A surface that sets hydrophobic side chains beside exposed backbone poses a double problem: a binder has to cover the first while finding hydrogen-bond partners for the second. The site considered here, on a DUF4864 domain-containing protein from Paracoccaceae, is such a surface, built from helices, strands and loops. The binder is a nanobody, with residues numbered sequentially along each chain. All structures and binding outcomes come from computational prediction, not from measurement.

Target sequence: MQVILRAIVLLTLMWPVQATADEAAAREVIQSQLDAFQRDDFEEAFTYASPTIKGLFGTPDRFGQMVMNGYPMIWRPSASRFGVGEPDGDAWIQRVIFEDLRGRTHVAEYTLIETDEGWQINGVTLLPNTGVGT

Starting nanobody: EVQLVESGGGVVQPGGSLRLSCAASGFTLSSYFMYWYRQAAGIERELIASITEIDNTYYVDSVKGRFTISRDNSENTMYLQMNSLRAEDTGLYYCATHRPSSNRDNFVWGQGTLVTVSS

Co-folded model of the target and the binder:
Amino acid sequence: MQVILRAIVLLTLMWPVQATADEAAAREVIQSQLDAFQRDDFEEAFTYASPTIKGLFGTPDRFGQMVMNGYPMIWRPSASRFGVGEPDGDAWIQRVIFEDLRGRTHVAEYTLIETDEGWQINGVTLLPNTGVGT
Amino acid sequence: EVQLVESGGGVVQPGGSLRLSCAASGFTLSSYFMYWYRQAAGIERELIASITEIDNTYYVDSVKGRFTISRDNSENTMYLQMNSLRAEDTGLYYCATHRPSSNRDNFVWGQGTLVTVSS
Repeated sequence: MQVILRAIVLLTLMWPVQATADEAAAREVIQSQLDAFQRDDFEEAFTYASPTIKGLFGTPDRFGQMVMNGYPMIWRPSASRFGVGEPDGDAWIQRVIFEDLRGRTHVAEYTLIETDEGWQINGVTLLPNTGVGT
Repeated sequence: EVQLVESGGGVVQPGGSLRLSCAASGFTLSSYFMYWYRQAAGIERELIASITEIDNTYYVDSVKGRFTISRDNSENTMYLQMNSLRAEDTGLYYCATHRPSSNRDNFVWGQGTLVTVSS
């Protein structure tokens, strides 16, 4: 009489399905805005901004002027890649690593919120050169 | 708690100069994007100047060449140097910051300082 041993594989602790979907959505929003910057399409780029950011700048032209003058490494990087992304309450926090045209590396931290229009960028902060905060 | 306090407003003649200060407490001013807004009577607040955490500046056309934003990290204070002042520069001047974090609304305003340009 053969005894069939059923081993129940107890856990594949997978990354939560919702967090994986949120990361993909956040990355797509950021990439779409970066692509719009490459075309100087500030009307499109402004659509990815949250209501708070839209209120701060008022128009796509002011937003675009701020980005070109204030964050040239985001406007026209020589390279970009996604870093760590993680949930923080209702927000998604996404790091993006930029290389500027002088070869310097910049780490930007994007804060995204979910609105009726989908995920939107509620802020971007450049992290200090001394590395990630302690 | 996080606070911004403006000072340096006053009455000045056309063509004159003023320097506004924005003192920050509860956070390190140099780590954040900082703004100057003004509000004339009967008008919504308007952005006039900003400075990034890496000291890149932006000015709206109406003040470019006349106003200079700067900061002193040792005093945790931002400044607005206003030169060649005009009657249309009269208004309440606010400093502000937006601290993008997990919170949805992380916007901090000062109470404002009044600038009056009159002959």

At the outset, the nanobody's F33, Y35, L47 and F107 cover a patch formed by target L56, F57, M66 and Y71. CDR2 reaches target Q65, G70, Y71 and L126, while CDR3 extends to target T52, D88, N122 and G123. Each candidate is made from, and compared with, the best design so far, called the baseline.

Upon I54E+Y58L, the complex is predicted to form less readily, and the baseline stands. In the starting CDR2, I54 rests against target L126 and Y58 against target Q65. The candidate cannot be placed reliably, so its contacts are unknown. A carboxylate beside a leucine and the loss of a broad aromatic face are both plausible costs, but their effects cannot be separated.

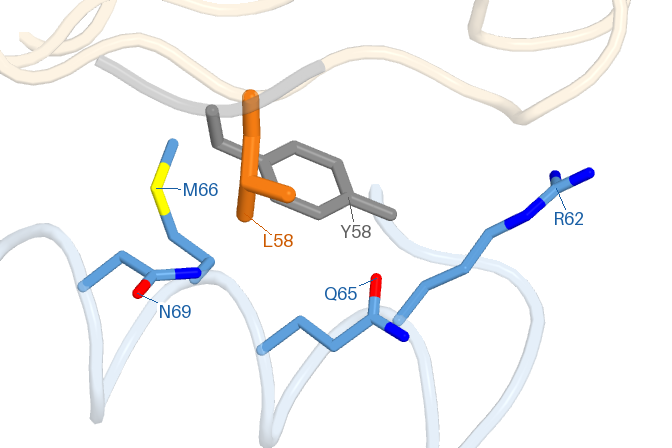
Y58L is shown with the old side chain in gray, the new one in orange, and target R62, Q65, M66 and N69 in blue. In every panel, a dashed line is a polar contact in that particular model; the discussion ignores those that don't recur across predictions.

In the N103R variant, predicted recognition of the target improves, and this candidate becomes the baseline. Neither asparagine nor arginine holds a persistent target contact at this CDR3 position, so direct contacts do not explain the gain. An attraction to the acidic region around target D88 and D90 is conceivable, but remains conjecture.

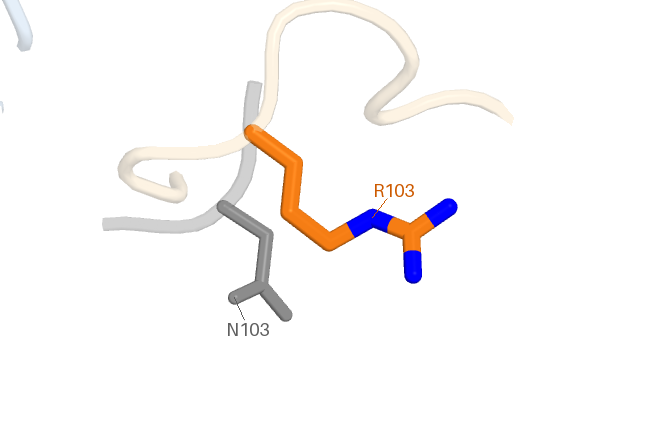
N103R is shown with no target residue near enough to draw.

With N56L, modelled binding drops sharply, and the replacement is discarded. N56 of CDR2 lies against target G70 and hydrogen-bonds to its backbone; the leucine variant has no dependable pose. Glycine leaves its peptide groups accessible, and leucine, though similar in size to asparagine, cannot hydrogen-bond through its side chain. Losing that polar partner is a likely cause.

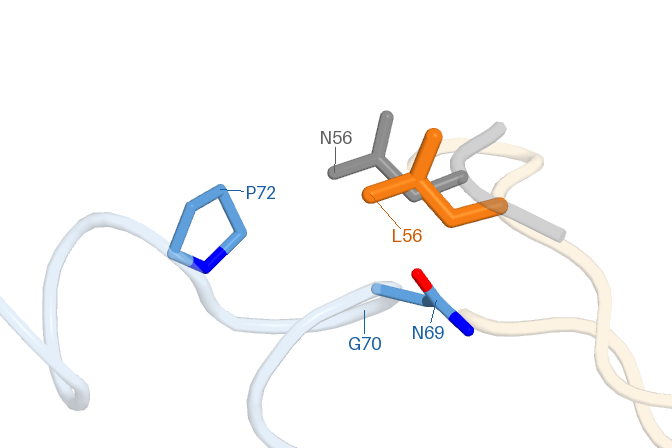
N56L is shown beside target N69, G70 and P72.

Upon E53D, the complex is expected to form less readily, so glutamate stays. This CDR2 residue bridges target Y71 and L126, touching both and forming hydrogen bonds to Y71 and to the L126 backbone. Aspartate keeps the charge but is shorter by a methylene group. Reach therefore seems to matter, although the variant's placement is too uncertain to show what is lost.

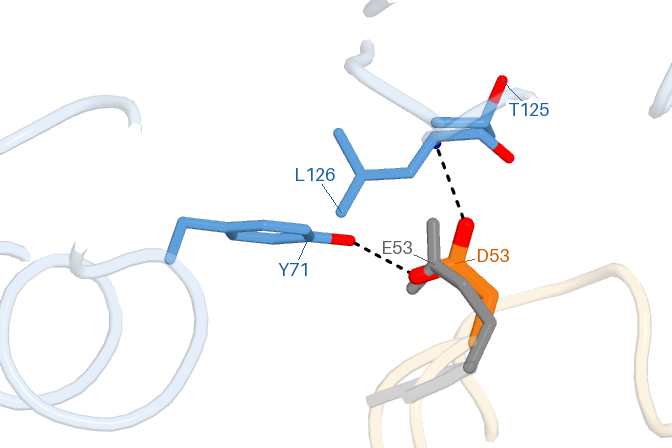
E53D is shown with target Y71, T125 and L126.

In the D55G+Y58F variant, computed recognition is better than in the baseline, and both CDR2 replacements are carried forward. Position 55 has no lasting contact before or after. Y58 lies against target Q65 and M66, and F58 adds R62 along the same helix. Removing the hydroxyl may let the ring settle more fully, while glycine may ease the turn of the loop. Either replacement, or both, could be responsible.

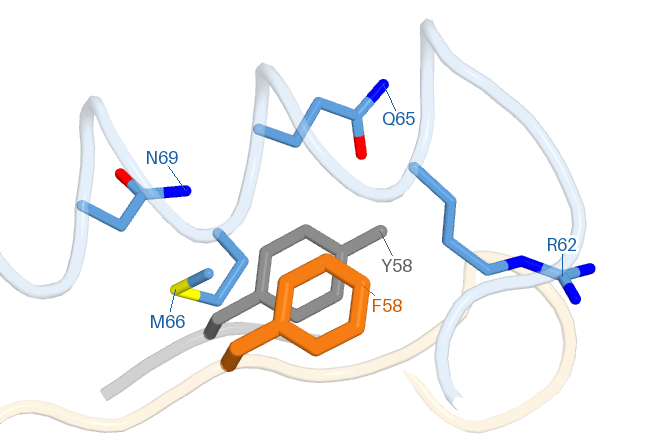
Y58F is shown against target R62, Q65, M66 and N69.

With N106T, predicted binding stays put, and the baseline keeps its asparagine. N106 in CDR3 touches target T52, whereas threonine finds no regular partner. Since the contact disappears without evident cost, it probably contributes little.

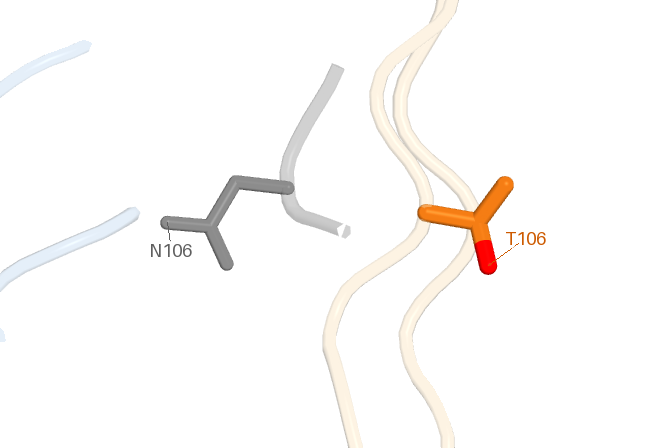
N106T is shown with the old binder laid onto the new pose and no target residue close enough to draw.

Upon Y35L, the modelled complex forms more readily, and leucine joins the baseline. The CDR1 tyrosine sits against target L56, while leucine only grazes L56 and F57. Closer contact at this position thus cannot account for the gain. One reading is that a smaller, wholly nonpolar side chain suits the hydrophobic helix while leaving its neighbours more room to settle.

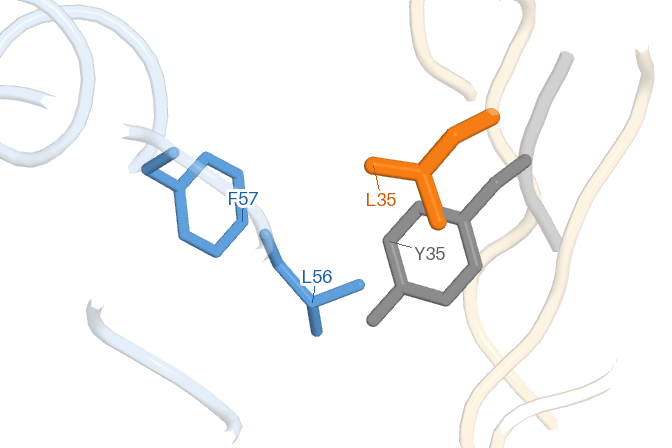
Y35L is shown next to target L56 and F57.

In the R103N variant, predicted recognition about equals that of the baseline, which retains arginine. R103 by now touches target G89, and the restored asparagine touches the adjacent D90. The earlier advantage of arginine does not reappear in this background, which argues against an essential charge pairing with this target loop.

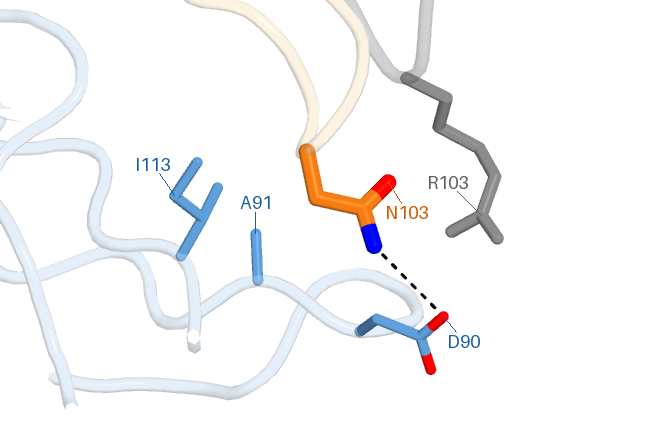
R103N is shown near target D90, A91 and I113, with the old binder laid onto the new pose.

With D105H, computed binding is essentially unchanged, and the replacement is not adopted. Neither side chain at this CDR3 position engages the target consistently. Exchanging a carboxylate for an imidazole is a substantial chemical change, so the indifference fits a residue outside the working interface.

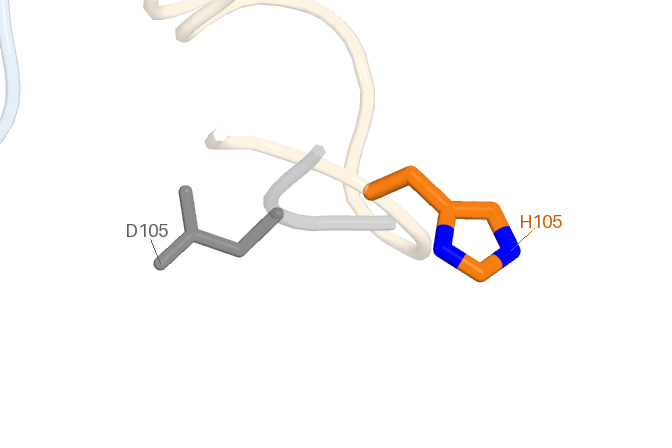
D105H is shown with the old binder superimposed on the new pose and no target residue within drawing range.

Upon N56H+D105S, the complex is predicted to form far less readily, and neither replacement is kept. H56 preserves the hydrogen bond to the backbone of target G70, adds another to that of N69, and touches P72 as well as G70. S105 gains contact and a hydrogen bond with target T52. Against these additions, binder F58 loses target R62. The contacts do not readily explain so large a decline. The bulkier ring may shift CDR2, but the serine's share is unknown.

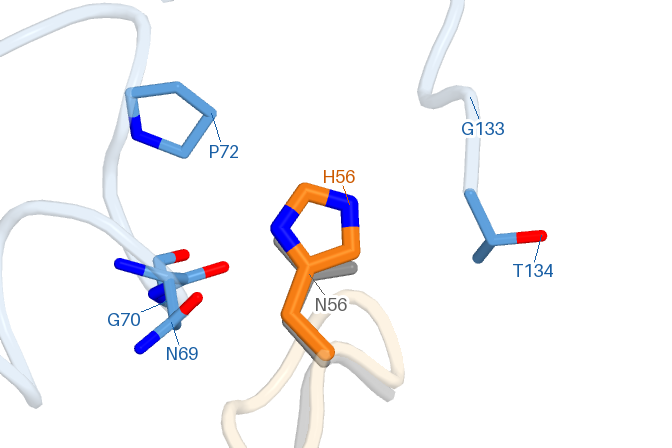
N56H is shown among target N69, G70, P72, G133 and T134.

In the S50E variant, modelled recognition is on a par with the baseline, so serine remains. S50 in CDR2 only brushes target M66, whereas glutamate makes fuller contact. Binder F58, S102 and F107 also pick up target N69, A91 and T52, respectively. The benefit of filling space may be offset by the cost of holding a charge against methionine.

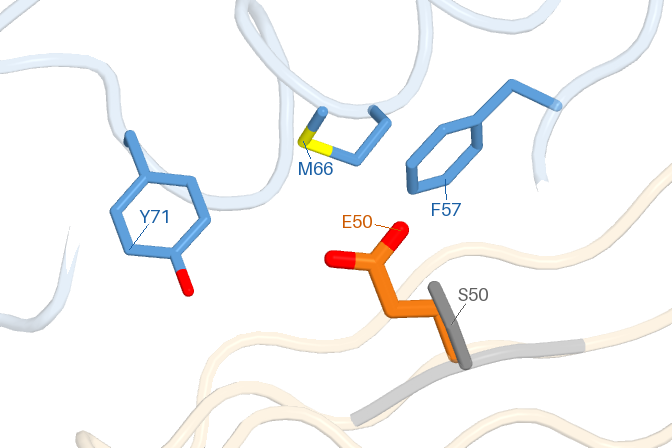
S50E is shown with target F57, M66 and Y71.

With F107M, expected binding holds level, and the baseline is unchanged. The CDR3 phenylalanine leans on target L56; methionine does the same and also reaches target T52. A flexible nonpolar chain apparently covers this part of the helix about as well as an aromatic ring.

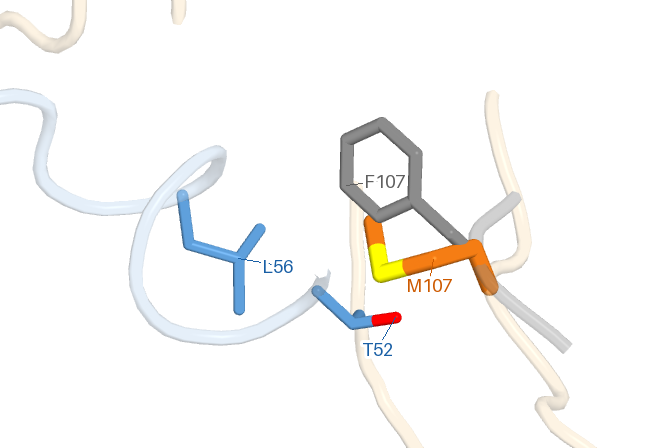
F107M is shown beside target T52 and L56.

Upon L35H+N56P, the computed complex forms much less readily, and the pair is set aside. H35 rests on target L56, where leucine only skims L56 and F57. P56 still touches target G70 but loses the backbone hydrogen bond. Elsewhere, binder T52, V60 and H98 part from target G70, R62 and L56, respectively, while binder F107 gains target T52. Proline cannot donate a hydrogen bond and may distort CDR2, and histidine brings polarity to a hydrophobic patch, so either could contribute.

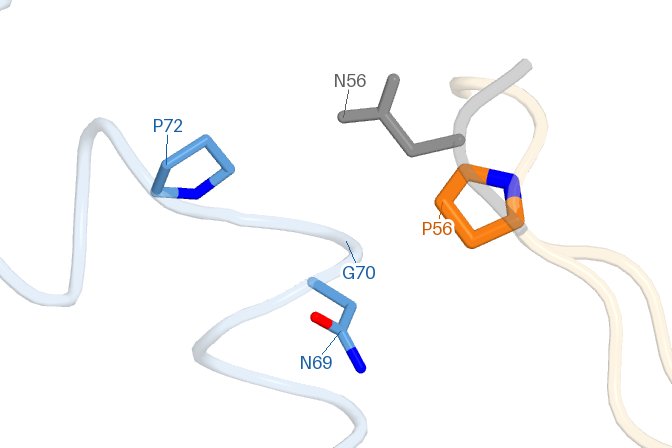
N56P is shown with target N69, G70 and P72.

In the E53D variant, now made from the current baseline, predicted recognition is far poorer, and glutamate again stays. This time the contacts can be read. Aspartate keeps the hydrogen bonds to target Y71 and the L126 backbone, but gives up glutamate's close packing against Y71, T125 and L126. Binder I54 gains target M73, while binder F58 and V60 both lose target R62. The shorter side chain may satisfy its polar partners only by drawing the nanobody away from its better seating.

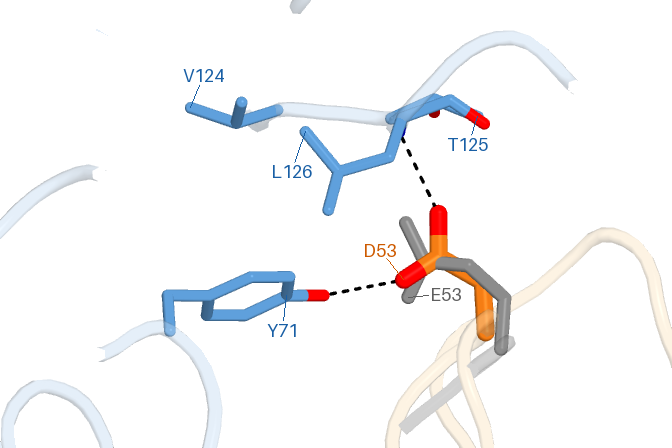
E53D is shown alongside target Y71, V124, T125 and L126.

With R103K, modelled binding stays about where it is, and arginine is retained. Lysine preserves the positive charge but loses the contact with target G89, while binder F58 gains target N69. As with asparagine, the result suggests that touching G89 is dispensable.

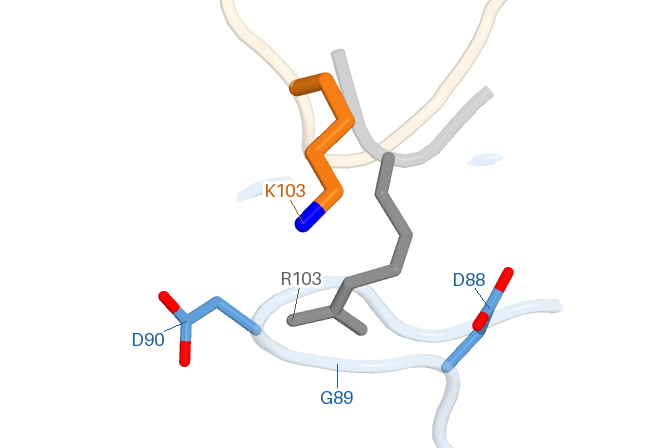
R103K is shown near target D88, G89 and D90.

Upon S50V, the complex is predicted to form more readily, and valine enters the baseline. Serine's glancing approach to target M66 becomes a firm contact, although binder E53 no longer touches target T125. Glutamate also reaches M66 but brings no gain, so the likely advantage of valine is that it fills the space with a compact, uncharged hydrocarbon.

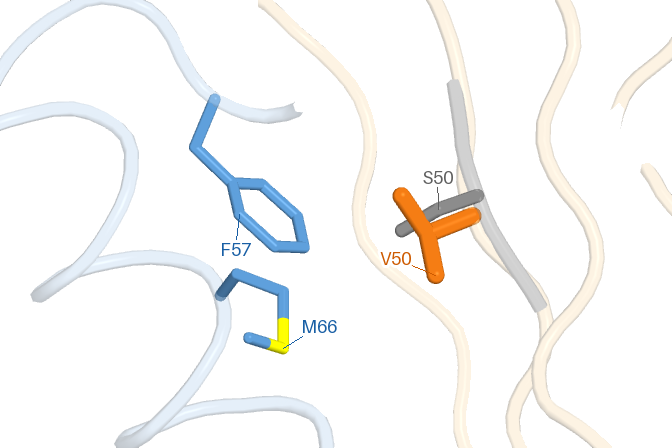
S50V is shown against target F57 and M66.

The best design of the series carries Y35L+S50V+D55G+Y58F+N103R. Its predicted binding is far better than that of the starting nanobody, and its interface is modelled with confidence.

Final nanobody: EVQLVESGGGVVQPGGSLRLSCAASGFTLSSYFMLWYRQAAGIERELIAVITEIGNTFYVDSVKGRFTISRDNSENTMYLQMNSLRAEDTGLYYCATHRPSSRRDNFVWGQGTLVTVSS

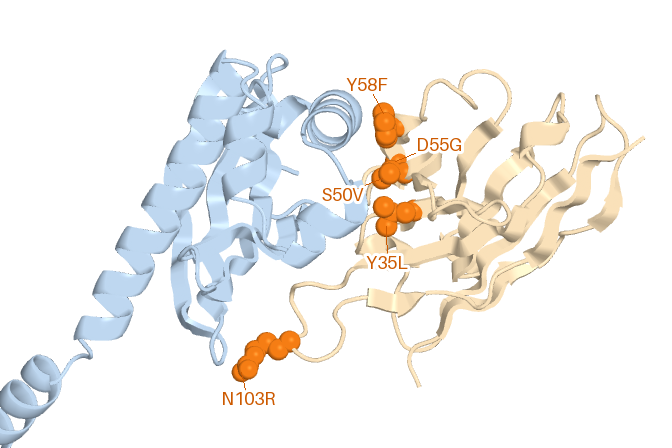
The whole final complex is shown with the target in pale blue, the binder in pale orange, and the side chains that differ from the start as orange spheres.

The predictions favor a binder that combines nonpolar cover for the target's helices with closely fitted hydrogen bonds to its backbone. Binder F33, L35, L47 and F107 cover target L56 and F57, with leucine preferred to tyrosine at 35 and methionine tolerated at 107. A small hydrophobic residue at binder position 50 suits target M66. Phenylalanine at 58 lies along the target helix from R62 to N69, though its benefit is seen only together with glycine at 55.

Among the binder's polar positions, the predictions favor the full length of glutamate at 53, spanning target Y71 and L126, and the compact amide of asparagine at 56, facing target G70. Binder Y37 and H98 hydrogen-bond to the backbone of target L56 and N122, respectively, but are not varied here. The changes to avoid are shortening E53, replacing N56 and, less certainly, putting a charge at 54 beside target L126. Binder positions 103, 105 and 106 appear more permissive. Added contacts alone are a poor guide at this site, where predicted binding seems to depend more on the length, bulk and polarity of each side chain matching the surface it faces.